# Changing a minibinder against a Bacillales group-specific protein

The binder covers a surface of this Bacillales group-specific protein made of an exposed strand and neighbouring loops rich in acidic and aromatic side chains. The 94-residue minibinder meets it with two helices, a short strand and adjoining loops.

Target: MNWFRGRKMVSLDKKDKEFAEAALKQIFVKGMVIRIKSDGPDSFYLYFSLKHPSNQSQPWLHIEDPKWTVFDQAVNFHEKTITIKENTMSIDSLLNEEVVDIWLGENMPHLYVAFQTGKILSVNGSHEMYECWQAGDGYRQGEEEWLIAAVPGNRIAYWTP

Starting design: SEEERRLRAELEKTLRYFERFLERYGEDRRLEREGRPIKFHYDGFSGDPDANRRYILDNLRELFDRINELRRLLGEPELTEEDFERFIEEAVNA

Predicted starting complex, target first:
């Protein structure tokens, strides 16, 4: 078996996925998108504010993969899987939207963010070489923050302060 | 040319990820020297520092090989194994 080719695309480990998912929910739920910043054609940040903000926290999501979609409504929810109507919207439509839930794909580190208006942001997290997205709570301008990322090989990584 | 511009953009992206994984490797090695738990965990490897370290090194190797592939396509000299070892050593000693 080729060692640097033996890294197969595996399913997410359930325990680590559940831990990372719980952290994402604690960081982002009830957060409102207050700013969107592009740093490339397929790379942008969403910044959030919380209803009970600390001066030292600003949650953020960085998307570095072209495969993302904003749907104006999800018509079927069951468990952690959604079926989306084919309506799509620009990323700017998420400005001032409040997060009601955030979760990971069952077997892949895809990211899903549900907003109060019914919009869904879907982000591909599967890539064999690059990180598709990262997320953090921005605590102390990132010095002591939670960090979660979709990392190469169908894996999720998290950083505890 | 457009193709050259695309390859340059890809090379810069690959270098950014290479540096990111170098920083993670260096941080883990510093924490290990200090006798502290690692902070960054990959799914399926949490609580196993040797497996986490190997995963980071595997990513560094894949990215380094891709950098050289892109350099070849751009007509630039490939980086050497000595360069790879130097990057690792510098990250560990940062």

All structures and outcomes here reflect a computed view of the interface, with nothing measured in a lab. Each mutant is made from the working design, meaning the best so far. Residues are the binder's unless marked as the target's.

## E10D, K39E and F40E

This mutant is predicted to bind far less strongly than the starting design. Originally, E10 hydrogen-bonds to target Y130, K39 lies against target W159, and F40 covers target A157, Y158 and W159. The mutant cannot be placed reliably, so its contacts are unknown. Putting carboxylates on that largely nonpolar patch is a plausible cause.

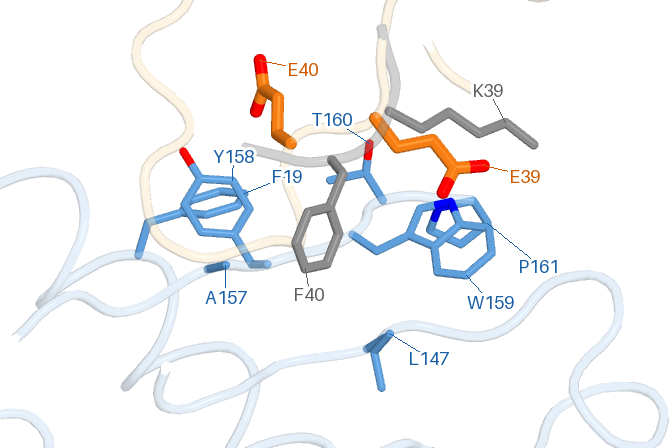
F40E and K39E laid onto the earlier pose near target Y158 and W159, with old side chains gray, new ones orange and target residues blue. Throughout, dashed lines are the polar contacts of just the one model drawn; the text follows the consensus of the predictions, so the two can differ.

## D43G, D58E and E62G

These changes are worth a look, because they improve predicted binding. G43 gives up the aspartate's contacts with target L12, D13 and D16 but keeps backbone hydrogen bonds to target R155 and I156. Position 58 leaves target W3 and grazes target R7, while position 62 stays marginal. Removing a negative charge beside target aspartates may help, though no change is isolated. All three are carried forward.

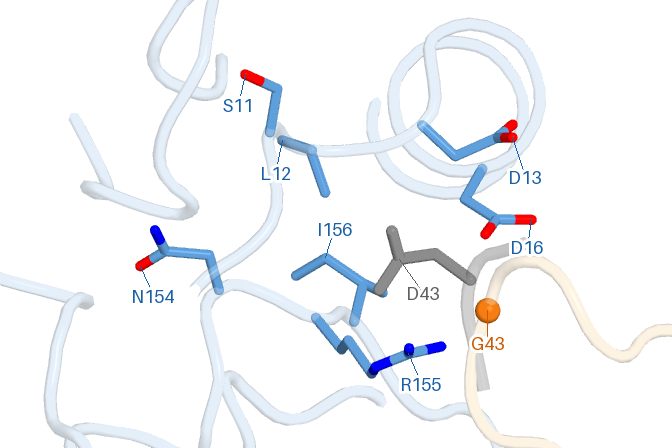
D43G near target D13, D16, R155 and I156.

## R20L and G62I

This mutant should bind less tightly than the working design, by prediction. I62 gains contact with target R7 and M129, but leucine cannot keep R20's salt bridges to target E64 and E131. The lost charge pairing probably outweighs the added packing.

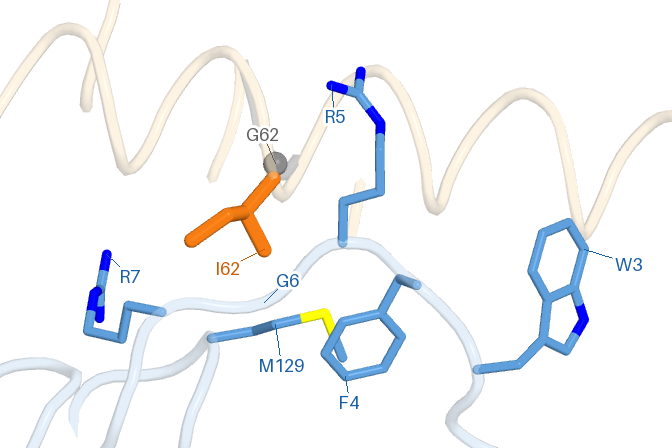
G62I near target W3, F4, R7 and M129.

## F45M, E58Y and L63G

Here's what these changes do: they lower predicted affinity. Position 45 moves from target R155 to target F19, W146 and T160, and Y58 hydrogen-bonds to the backbone of target G6 and R7. G63 loses the leucine's packing against target M129 and Y130. That gap, plus glycine's tendency to loosen helices, may explain the decline.

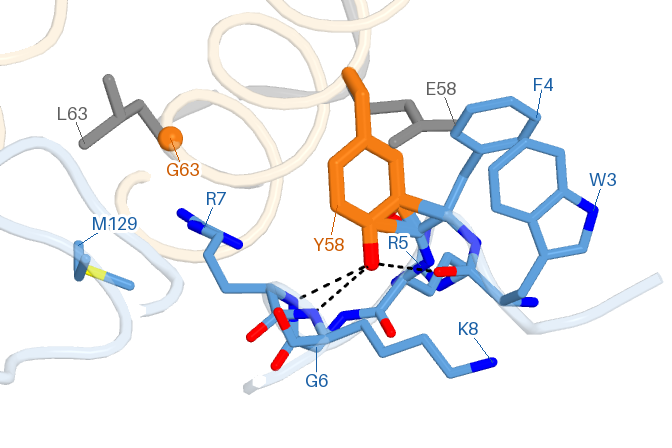
E58Y and L63G near target G6, R7 and M129.

## Y17R, R24F and R66Q

Set against the working design, this mutant's predicted binding is far inferior. Beforehand, Y17 nestles among target E64, Y130 and E131, R24 pairs with target E131, and R66 rests on target M129. No dependable pose emerges afterwards, so the contacts cannot say which change matters most.

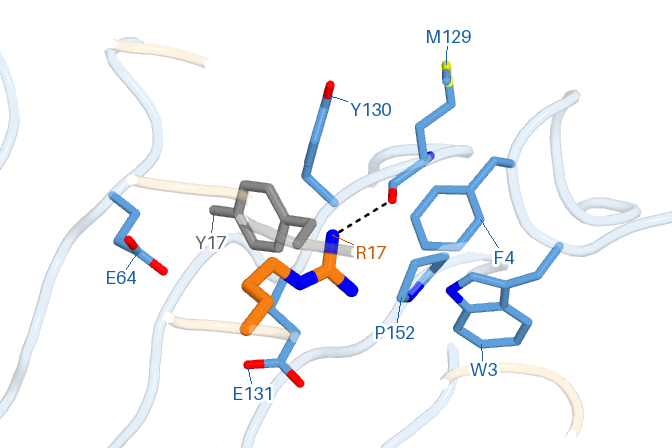
Y17R near target E64, Y130 and E131.

## Y17Q and F21Y

This mutant is modelled as binding far more strongly than the working design. The smaller Q17 keeps hydrogen bonds to target E64 and the backbone of target E131, while Y21's hydroxyl adds one to target E131. Nearby, K13 gains a hydrogen bond to the backbone of target E64, and A9 meets target P41. The first helix seems to seat better. Both changes are carried forward.

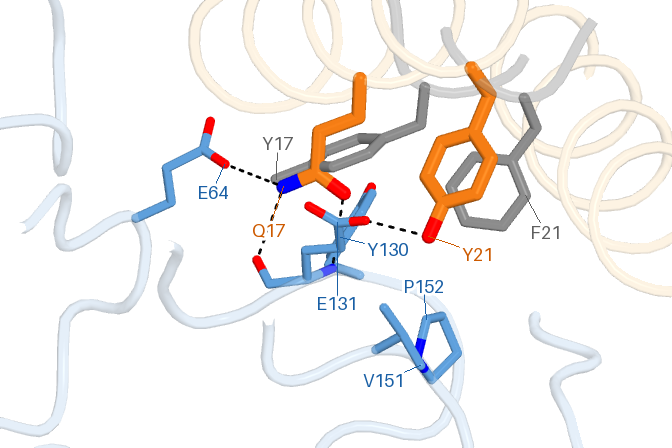
Y17Q and F21Y near target E64, Y130, E131 and P152.

## Y21F, F45L and N59D

Together these changes don't move predicted binding, so the working design stays. F21 loses the hydrogen bond to target E131, L45 reaches target F19 and Y158, and D59 turns a hydrogen bond with target R7 into a salt bridge. Either the gains offset the missing hydroxyl, or Q17 supplies much of the preceding improvement.

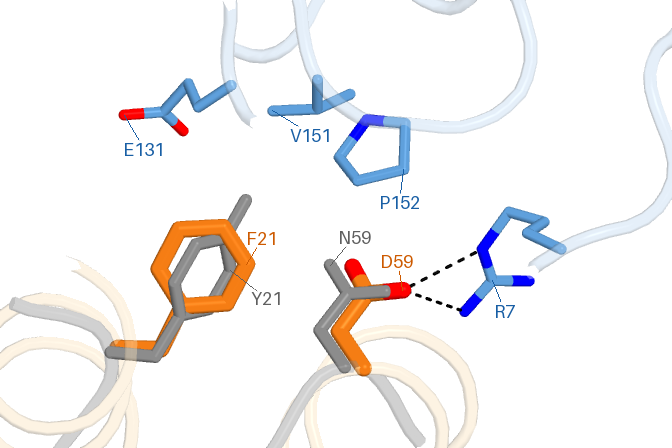
Y21F and N59D near target R7, E131 and P152.

## H41Q, F45L and R66K

This mutant is expected to bind about as well as the working design. Q41 keeps the backbone pairing with target Y158, which needs no particular side chain. K66 lies on target M129 as the arginine does, and L45's new contact with target F19 brings no evident gain.

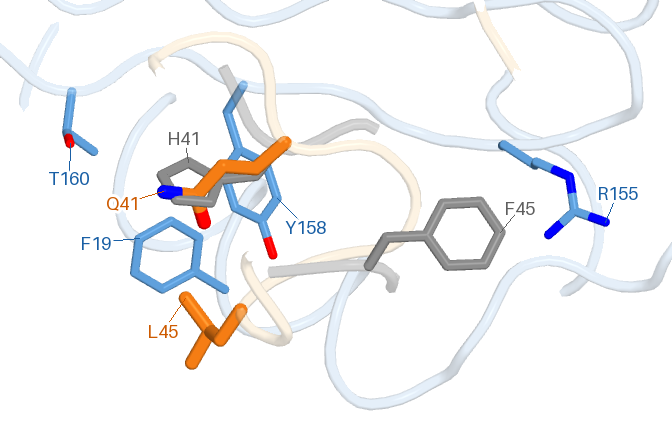
H41Q and F45L near target F19 and Y158.

## H41Q and D50E

Here's what this pair does: it keeps computed affinity about the same. Q41 again preserves the pairing with target Y158, and position 50 makes no lasting target contact with either side chain.

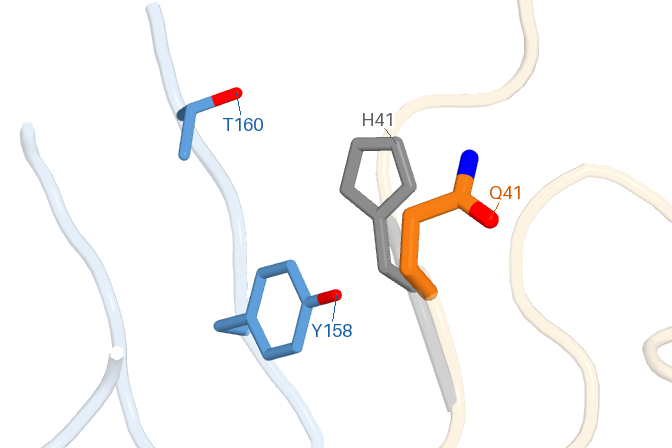
H41Q near target Y158 and T160.

## F45L and Y55L

Compared with the working design, predicted binding is essentially indistinguishable. L55 keeps a backbone hydrogen bond to target R7 but loses the tyrosine's contacts with target V151, P152 and R155. Y42 takes over hydrogen bonding to the backbone of target P152, and L45 meets target F19 and Y158, perhaps compensating.

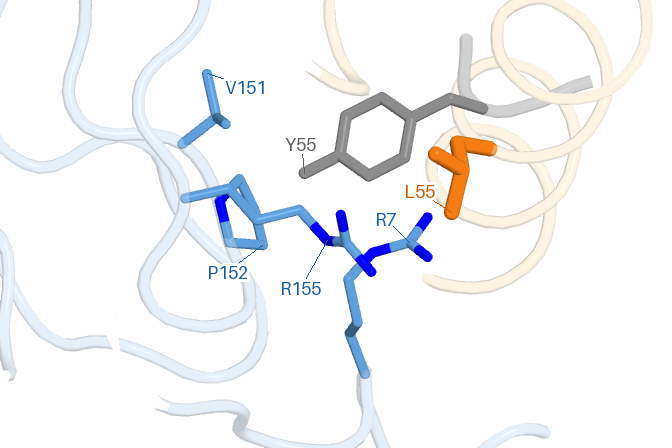
Y55L near target R7, V151, P152 and R155.

## E23A, F45L and N59D

This mutant is predicted to bind about as strongly as the working design. Neither A23 nor L45 touches the target consistently. D59 again forms a salt bridge to target R7, apparently worth little more than the asparagine's hydrogen bond.

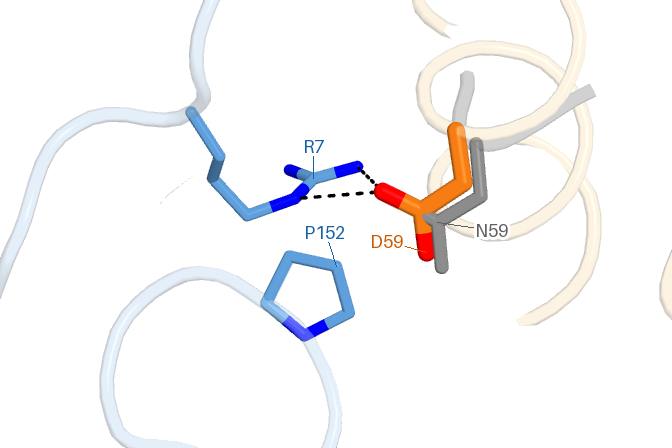
N59D near target R7 and P152.

## E10K, Y55Q and R66W

This set is of interest because it leaves modelled binding about level. K10 loses the hydrogen bond to target Y130, while W66 gains one and still covers target M129. Q55 sheds the ring's wider contacts but hydrogen-bonds to target R7. Gains and losses may cancel.

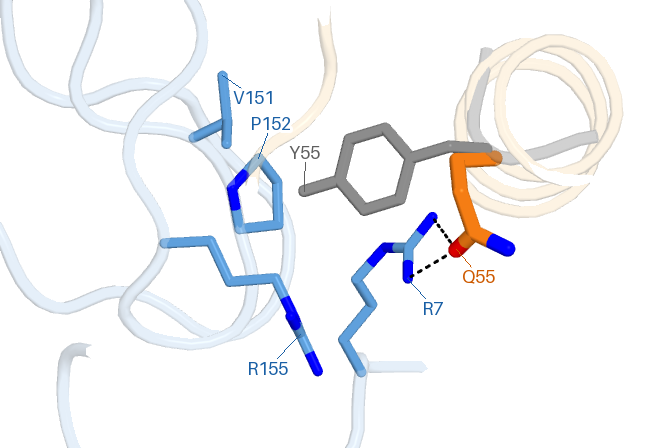
Y55Q near target R7, V151 and R155.

## S46Q, Y55D and E58S

This mutant should roughly match the working design in predicted affinity. Q46 loses a hydrogen bond to target Y158, and S58 loses the salt bridge to target R7. D55 trades aromatic packing for salt bridges to target R7 and R155, suggesting that this basic patch accepts either chemistry.

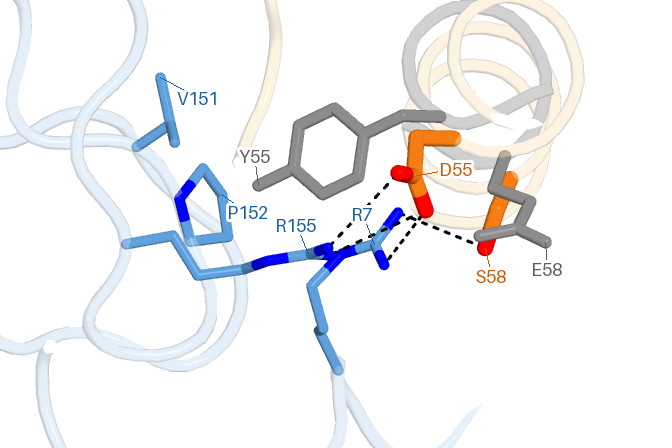
Y55D and E58S near target R7 and R155.

## R20L, F40I and E58S

The effect of these changes is lower predicted affinity. I40 still rests on target W159, and S58 swaps a salt bridge to target R7 for a hydrogen bond. L20 again forfeits the salt bridges to target E64 and E131, making it the likeliest cause.

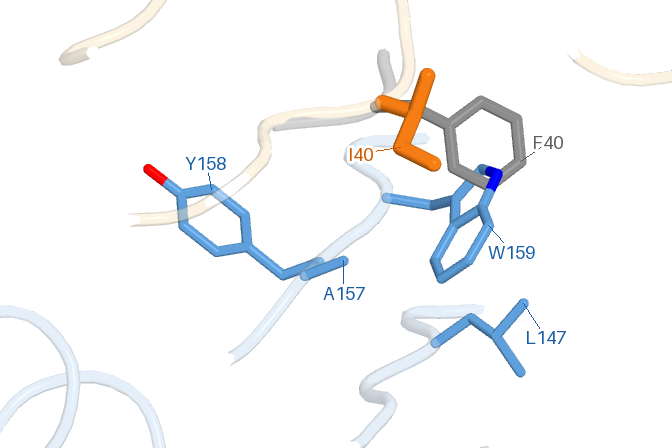
F40I near target A157 and W159.

## K13E and E58A

Against the working design, this mutant's computed binding is far inferior. E13 still touches target Y130, but loses the hydrogen bond to the backbone of target E64 and puts a like charge beside that residue. A58 trades the salt bridge to target R7 for contact with target F4. Since an earlier mutant loses that bridge without net cost, repulsion at position 13 is the stronger suspect.

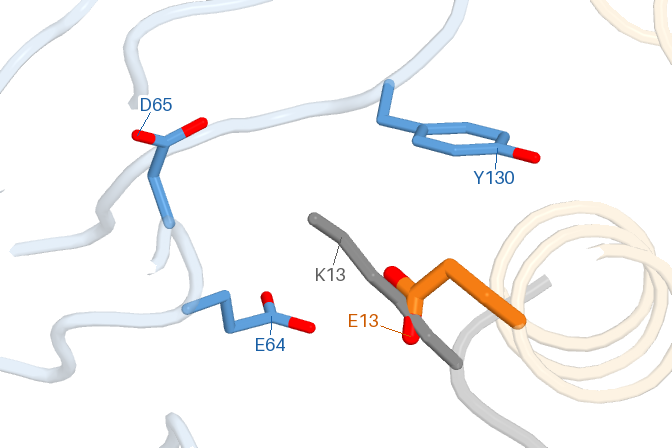
K13E near target E64, D65 and Y130.

## E12L, R20H and H41Y

This mutant is predicted to bind less strongly than the working design. Position 12 is peripheral, and Y41 keeps the pairing with target Y158. Histidine, shorter than arginine and mostly neutral, no longer links position 20 to target E64 and E131, which probably accounts for the loss.

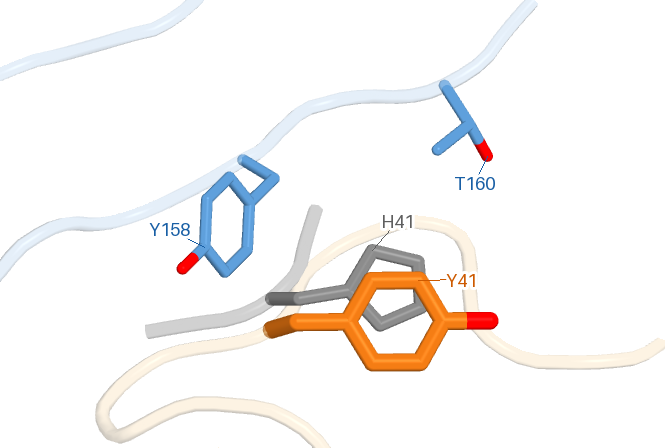
H41Y near target Y158 and T160.

## The final design and what the target wants

The best design carries Y17Q, F21Y, D43G, D58E and E62G, and is predicted to bind far better than the start.

Final design: SEEERRLRAELEKTLRQFERYLERYGEDRRLEREGRPIKFHYGGFSGDPDANRRYILENLRGLFDRINELRRLLGEPELTEEDFERFIEEAVNA

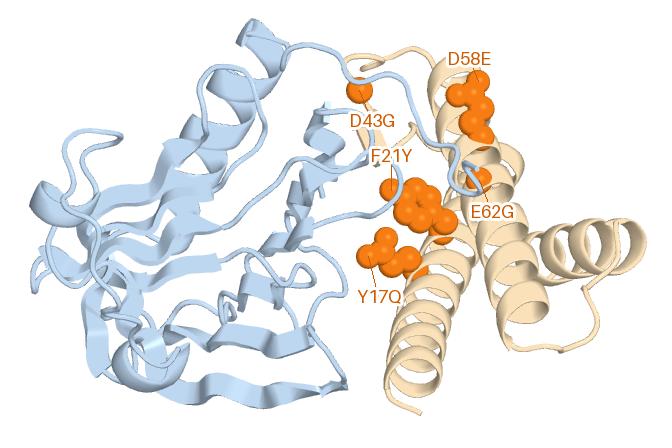
The final complex, with the target pale blue, the binder pale orange and side chains that differ from the start as orange spheres.

The predictions favor a first helix that offers positive charge and hydrogen bonds to target E64, Y130 and E131. That means K13, R16, R20 and R24 around the pair Q17 and Y21, although phenylalanine at 21 may also serve. Every mutant replacing R20 fares worse, though each carries other changes too.

Along target I156 to T160, they favor backbone pairing, a hydrophobic residue at 40 against target W159, and glycine at 43. Leucine at 63 looks worth keeping against target Y130, while positions 41, 45, 55 and 59 appear more forgiving.

They argue against acidic side chains at 13 or at 39 and 40 together, and probably at 43. Glycine at 63 is also suspect, as is combining Y17R, R24F and R66Q.